# Designing a minibinder against a DUF6265 domain-containing protein

The target is a DUF6265 domain-containing protein from Cytophagales.

Target sequence: MKVLMSLLLLTGLFAKAHSQVYSRTLPTDQFFQKIVGSWKLEGKPTLEQWTKSTSGVYQARVVNLKTGDSLLTEIIKIVYDFGKVYFEAKVLNQNEGKPVRFQLVKKRKKRLKFANKNHDFPQYIEYRLLDNDHLTVQISGMAGNRLRKIDFKYERVQ

Starting binder: EISEDDLDLFVLLFYRALLEEAEENGSPAVQRELRQLAERFMDRVDRVHAENEDLPDEVVQPKIARVYGGYEAEYAEIKERARQ

Predicted structure:
């Protein structure tokens, strides 16, 4: 009886403290879990490689294979901050290497849309999972005074 | 009919138009009103999407259109007061 009560108390306090330190399940996890792996951009020497870190963070590396070398061009992380989910992009040759955040604004079973309404271009980034092996990434918004939409079609290679 | 992608761009256009007018015209009070309207509009649009996750476009689009109509009317009212 006494030992059981001690174990329950320690388990409760330990579980509470650990839940505050451990990574959280995000509403976007089911989507990103499906896209883990490597994706080849149609017609370009570009790979987008999605992984889940040991801390449970979904992240990607965008790599250009032009000229025979693998050149990292962009790092993506899915972050949770102030109760919101962000697509955080760091384009290594832009913005002095500083990341830009796009807030999750739409969630559908096979589509996620992120926005930064004050970014120059794009203001929207949308991931569309067409099937297990085909992913479209669309960027869109205002470029100067013109509306622009650009689709990037990826095929899974891993 | 307007696709979901076109509606998002239309929402962005309205937001940008409010901010552009706030920068170009009116007294400081009118400028604050327009900036506040722009932020409230986008916050309301974001709430509609958050409240209607995983719902089809035909459910969500009329709600966004209603939000736009209300804020367009308030914008028109601000413009009319600024002309007087």
């Amino acid at each position: 009886m006494k030992v059981l009560m001690s174990l329950l108390l320690l388990t409760g306090l330990f579980a509470k403290a650990h839940s505050q330190v451990y990574s959280r399940t995000l509403p976007t996890d089911q989507f990103f879990q499906k896209i883990v792996g490597s994706w080849k951009l149609e017609g370009k020497p570009t790979l987008e490689q999605w992984t889940k870190s040991t801390s449970g963070v979904y992240q990607a590396r965008v790599v250009n294979l032009k000229t025979g070398d693998s050149l990292l061009t962009e790092i993506i992380k899915i972050v949770y901050d102030f109760g919101k989910v962000y697509f955080e992009a760091k384009v290594l040759n832009q913005n002095e290497g500083k990341p830009v955040r796009f807030q999750l604004v739409k969630k559908r079973k096979k589509r996620l849309k992120f926005a930064n309404k004050n970014h120059d271009f794009p203001q929207y980034i949308e991931y569309r999972l067409l099937d297990n092996d085909h992913l479209t990434v669309q960027i869109s918004g205002m470029a100067g005074n013109r509306l622009r939409k650009i689709d990037f079609k990826y095929e899974r290679v891993q | 009919e307007i696709s979901e992608d076109d509606l998002d761009l239309f929402v962005l256009l309205f937001y940008r138009a409010l901010l552009e007018e706030a920068e170009e015209n009116g007294s400081p009070a009118v400028q604050r009103e327009l900036r506040q309207l722009a932020e409230r509009f986008m916050d309301r649009v974001d709430r509609v999407h958050a409240e209607n996750e995983d719902l089809p476009d035909e459910v969500v689009q009329p709600k966004i259109a209603r939000v736009y109509g209300g804020y367009e009317a308030e914008y028109a009212e601000i413009k009319e007061r600024a002309r007087q």

All structures here are models, and every verdict on binding comes from calculation rather than experiment.

## The second helix's edge and the first helix's face

Round 1 changes the binder's Asn52 to Arg, and predicted affinity decreases. Asn52, on the second helix, only grazes target Arg108. The variant cannot be docked reliably, but repulsion between the two arginines is a plausible cause.

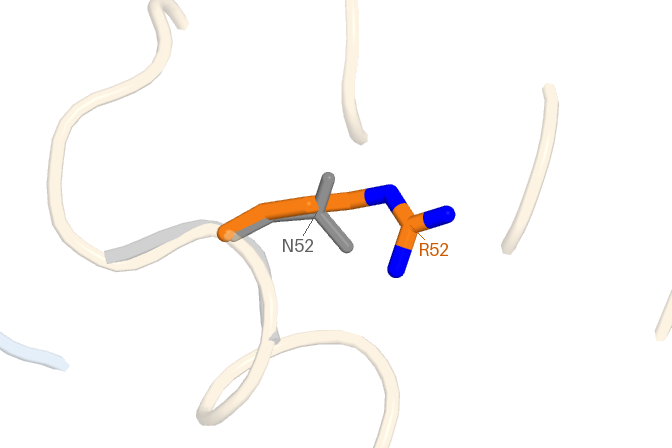
Asn52 to Arg on the earlier pose, with the old side chain gray and the new orange; target residues, blue elsewhere, are too distant to draw. Here and below, any dashes link polar atoms that lie close in one sampled model; the discussion ignores those that don't recur across predictions.

Round 2 takes Leu12 to Tyr and comes out behind in the prediction. This first-helix leucine nestles against target Gln123, Tyr124, Gly141 and Met142. No dependable pose emerges with tyrosine, suggesting that the spot suits leucine's shape better than a rigid ring.

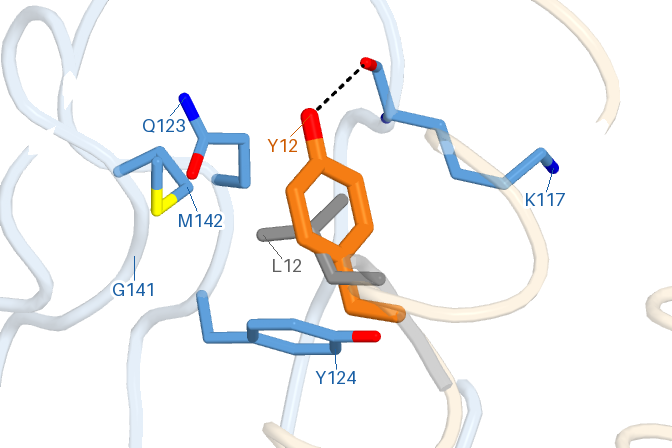
Leu12 to Tyr, with target Lys117, Gln123, Tyr124, Gly141 and Met142.

Round 3, Asp8 to Asn, brings a large predicted loss. Asp8, also on the first helix, forms salt bridges with target Lys106 and Lys113, plus a backbone hydrogen bond and packing with target Tyr124. The variant's placement is uncertain. Asparagine is similar in size but neutral, so the charge probably matters.

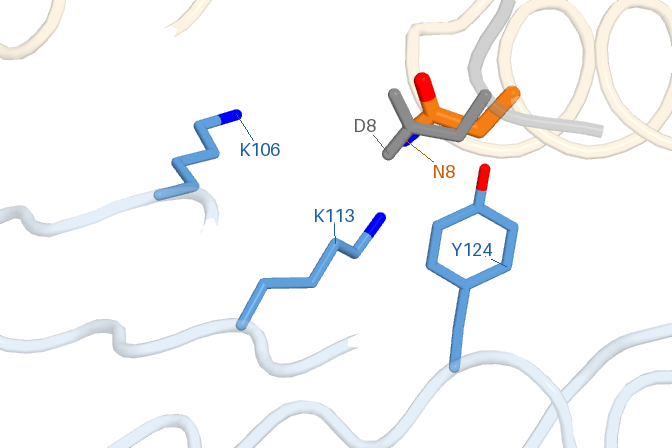
Asp8 to Asn, with target Lys106, Lys113 and Tyr124.

Round 4 combines Asp8 to Glu with Leu55 to Phe, giving what is expected to be a weaker binder. Glutamate keeps the charge but may overreach the target's lysines. Leu55, in the loop, makes a backbone hydrogen bond with target Arg108. With two replacements and no trustworthy pose, neither can be singled out.

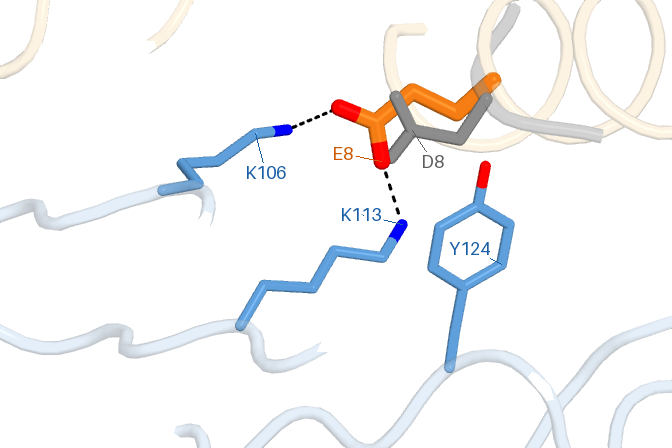
Asp8 to Glu, with target Lys106, Lys113 and Tyr124.

## Both helices and the loop

In round 5, Met42 to Gln and Asp54 to Gln together lower predicted affinity. Met42, on the second helix, rests against target Lys117. Asp54, in the loop, holds target Lys107 through a salt bridge and a backbone-to-backbone hydrogen bond, and also bonds to the backbone of target Lys109. The pose becomes unclear; losing either the greasy contact or the charge could be responsible.

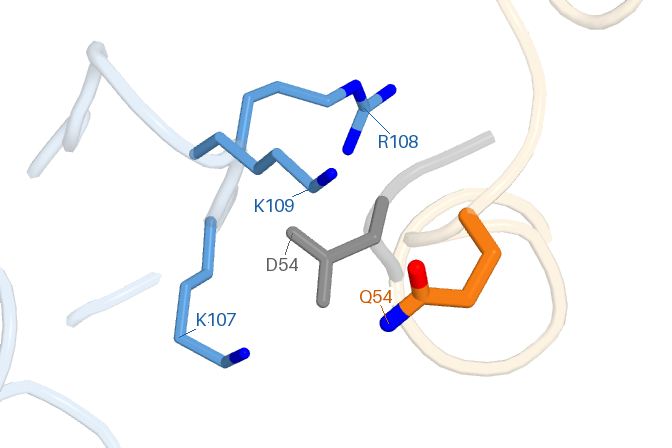
Asp54 to Gln, with target Lys107, Arg108 and Lys109.

Round 6 pairs Asp5 to Asn with Leu12 to Trp and falls far behind in the prediction. Asp5, early in the first helix, bridges to target Lys113 and Arg128, although it lies near the like-charged target Glu126. No convincing complex results. Neutralizing the acid and crowding the leucine site are both reasonable suspects.

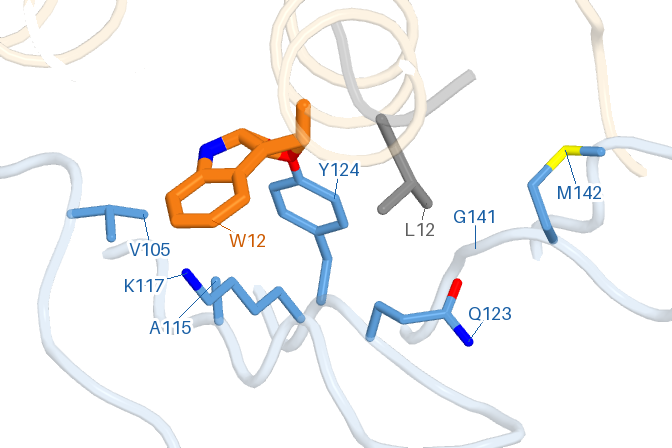
Leu12 to Trp, with nearby target residues including Gln123, Tyr124, Gly141 and Met142.

Round 7 changes Asp46 to Ser, and predicted affinity is essentially unchanged. This second-helix aspartate merely brushes target Val105, and serine makes no lasting contact, so the acid seems to contribute little. A few contacts shift elsewhere, and the starting design remains the baseline.

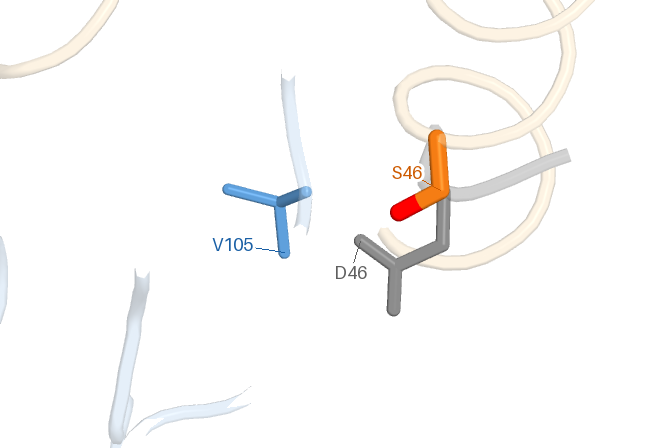
Asp46 to Ser, with target Val105.

Round 8 introduces His49 to Lys and Asp54 to Pro, for a steep predicted loss. His49, on the second helix, leans on target Lys106, where another lysine could be repelled. Proline removes both Asp54's charge and its backbone NH, and restricts the loop. Either could explain why the model finds no settled pose.

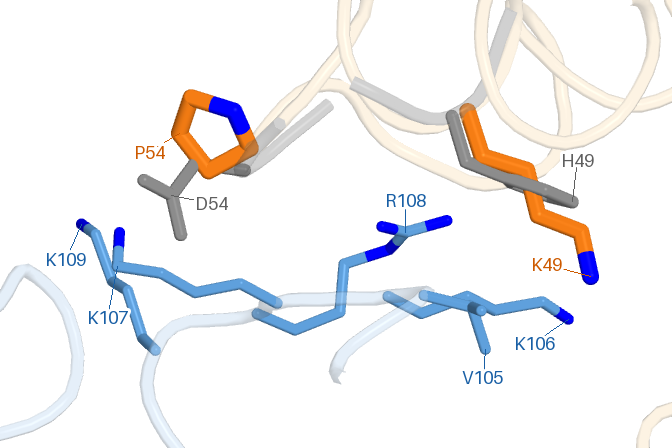
Asp54 to Pro and His49 to Lys on the earlier pose, with target Val105 through Lys109.

Round 9 makes Leu13 to Lys and Asp46 to Tyr, and predicted affinity increases greatly. On the first helix, Lys13 lies against target Met142 and Leu147 as leucine did, presumably using its hydrocarbon stem. Tyr46 packs onto target Val105, which aspartate hardly reached. Binder Arg16 also picks up target Gln123, while some loop bonds to target Lys107 and Arg108 drop out.

Covering a valine with an aromatic ring is an attractive explanation, but neither replacement is tested alone. Both enter the baseline.

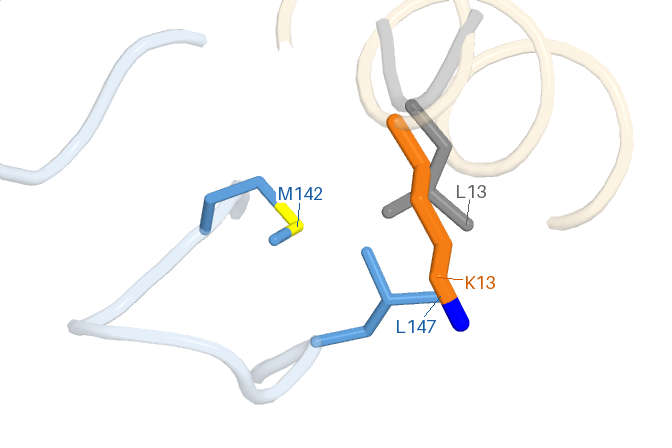
Leu13 to Lys, with target Met142 and Leu147.

## The first helix's polar contacts and the loop's acids

Round 10, Tyr15 to Leu, is expected to be a much weaker binder. The first-helix tyrosine lies along target Lys117 and hydrogen-bonds to target Asn118. Leucine keeps the packing but cannot make that bond. Binder Asp6 also loses its salt bridge to target Lys149, and binder Leu9 loses some packing. New contacts elsewhere apparently do not compensate, so tyrosine may help seat the whole helix.

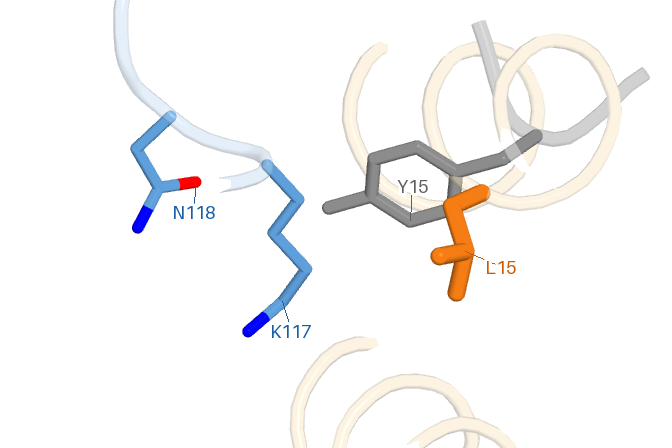
Tyr15 to Leu, with target Lys117 and Asn118.

With Glu4 to Leu and Tyr46 to Arg in round 11, predicted affinity decreases. Glu4, at the start of the first helix, forms salt bridges with target Lys106, Arg108 and Arg111, whereas leucine just skims the first two. Arg46 still packs against target Val105. The lost charge pairs are a likely cost, though adding arginine near this basic surface may also hurt.

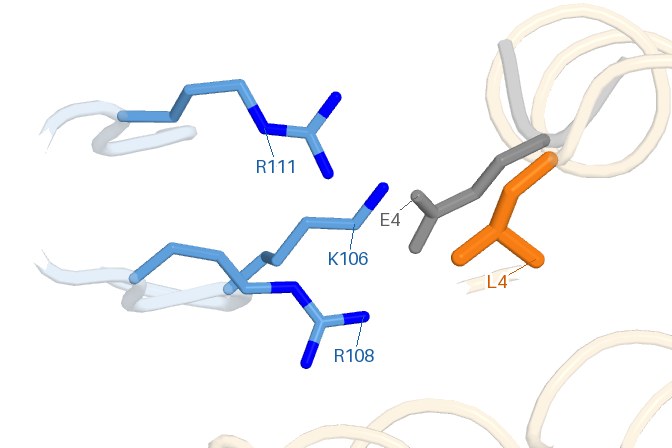
Glu4 to Leu, with target Lys106, Arg108 and Arg111.

Round 12 tries Glu4 to Gln with Tyr15 to Gln, and the predicted loss is large. The first gives up the charge facing the target's basic cluster, and the second removes the ring beside target Lys117. The variant has no reliable pose. The result agrees with the previous two rounds without separating the effects.

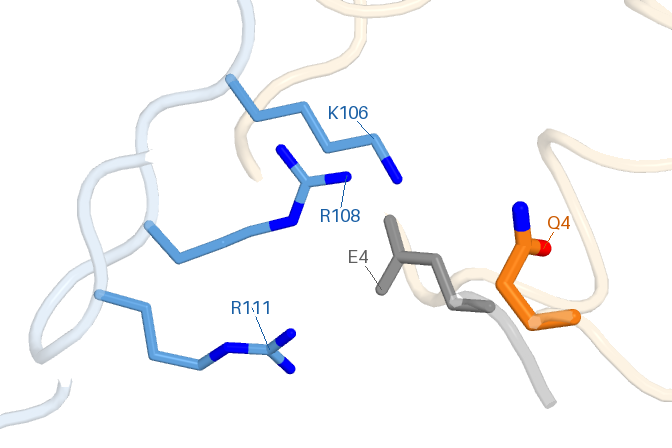
Glu4 to Gln on the earlier pose, with target Lys106, Arg108 and Arg111.

Round 13 shortens Glu53 to Asp and comes out ahead in the prediction. This loop residue still packs against target Lys107 but loses its salt bridge there, so the local contacts do not explain the gain. Elsewhere, binder Asp5 gains a hydrogen bond to target Gln138, binder Asp8 packs against target Lys113, and binder Arg16 reaches target Met142. The shorter side chain may let the binder settle better. Asp53 joins the baseline.

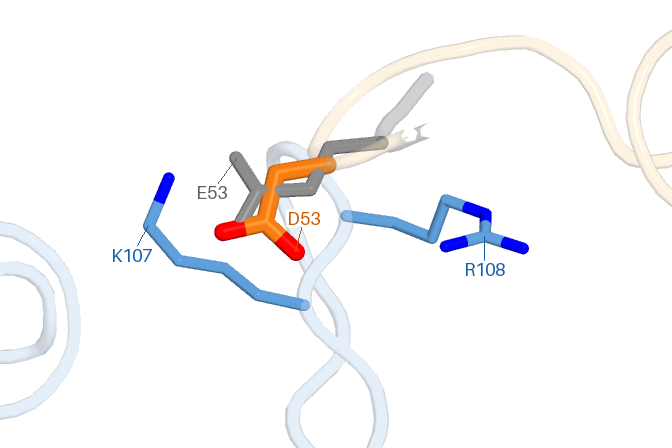
Glu53 to Asp, with target Lys107 and Arg108.

In round 14, Tyr15 to Glu sharply decreases predicted affinity. An acid could in principle pair with target Lys117, yet no credible pose is found. Taken with leucine and glutamine, this suggests that the site needs tyrosine's combination of a flat ring and a hydroxyl able to reach target Asn118.

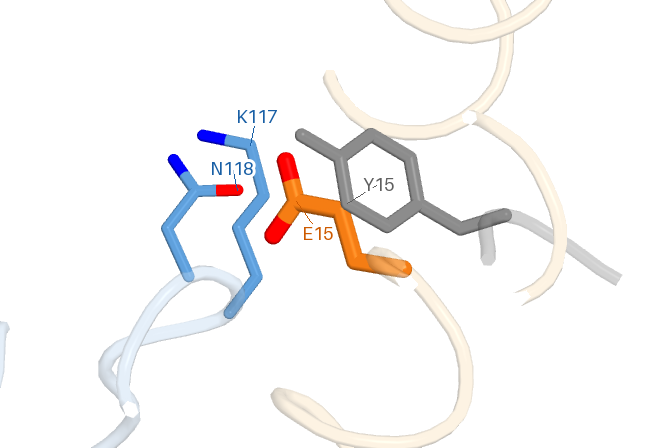
Tyr15 to Glu on the earlier pose, with target Lys117 and Asn118.

## The second helix, the loop and the hydrophobic patch

Round 15 replaces two second-helix residues, Glu39 to Thr and His49 to Gln, and yields a predicted loss. Glu39's salt bridge to target Lys117 disappears, with threonine making no stable contact. Gln49 only grazes target Val105, Lys106 and Arg108, where histidine packed against Lys106. Binder Asp8 also stops packing against target Lys113. Both replacements thin the interface, so both may contribute.

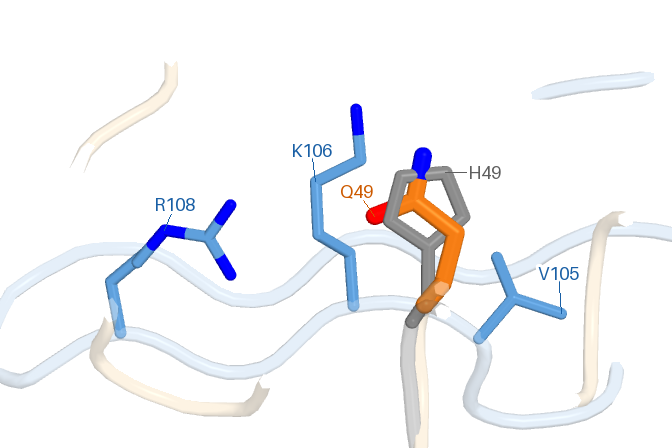
His49 to Gln, with target Val105, Lys106 and Arg108.

Round 16, Glu21 to Leu with Asp54 to Glu, is expected to bind more weakly. Position 21, on the first helix, has no consistent target contact either way. In the baseline, Asp54 again has its bonds to target Lys107 and Lys109 and also packs against target Arg108; glutamate keeps all of these. Only binder Asp5's hydrogen bond to target Gln138 goes, so the contacts offer little explanation.

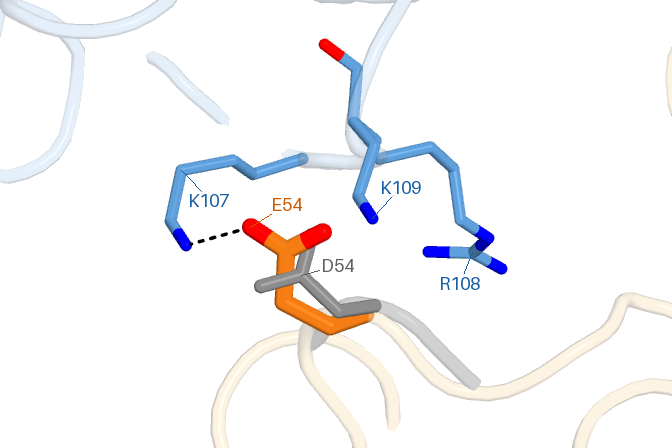
Asp54 to Glu, with target Lys107, Arg108 and Lys109.

Round 17 trims Leu12 to Val and lands far behind in the prediction. The baseline leucine touches target Lys117, Gln123, Tyr124, Gly141 and Met142, while the variant cannot be placed with confidence. Valine probably underfills the site and is also less suited to a helix. Since the aromatic variants lose too, leucine's particular size and shape appear to matter.

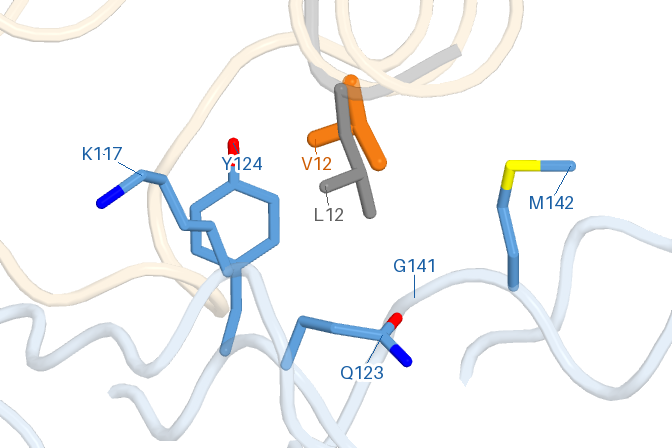
Leu12 to Val on the earlier pose, with target Lys117, Gln123, Tyr124, Gly141 and Met142.

## What this target wants from a binder

The best design is the round 13 baseline, carrying Leu13 to Lys, Asp46 to Tyr and Glu53 to Asp. Its interface is modelled with confidence, and it is expected to be a much stronger binder than the start.

Final binder: EISEDDLDLFVLKFYRALLEEAEENGSPAVQRELRQLAERFMDRVYRVHAENDDLPDEVVQPKIARVYGGYEAEYAEIKERARQ

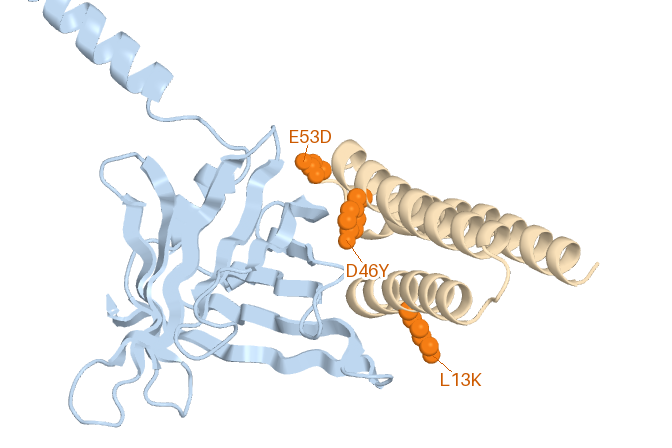
The whole final complex, with the target pale blue, the binder pale orange and the changed side chains as orange spheres.

The predictions favor acids facing the target's basic strands. Binder Asp8, between target Lys106 and Lys113, has the most direct evidence. Binder Glu4, Asp5, Glu39 and Asp54 also form salt bridges, though they were only replaced in combinations. At binder position 53, aspartate is preferred to glutamate.

They also favor closely fitted packing: binder Leu12, flanked by Leu9, on the patch around target Tyr124 and Gly141, and binder Tyr15 against target Lys117 and Asn118. Binder Tyr46 over target Val105 and binder Lys13 against target Met142 are supported as a pair, and binder Met42 and His49 look worth keeping.

The changes to avoid, according to the predictions, are neutralizing the interface acids, adding positive charge near target Lys106 and Arg108, resizing binder Leu12, and giving up the ring and hydroxyl of binder Tyr15.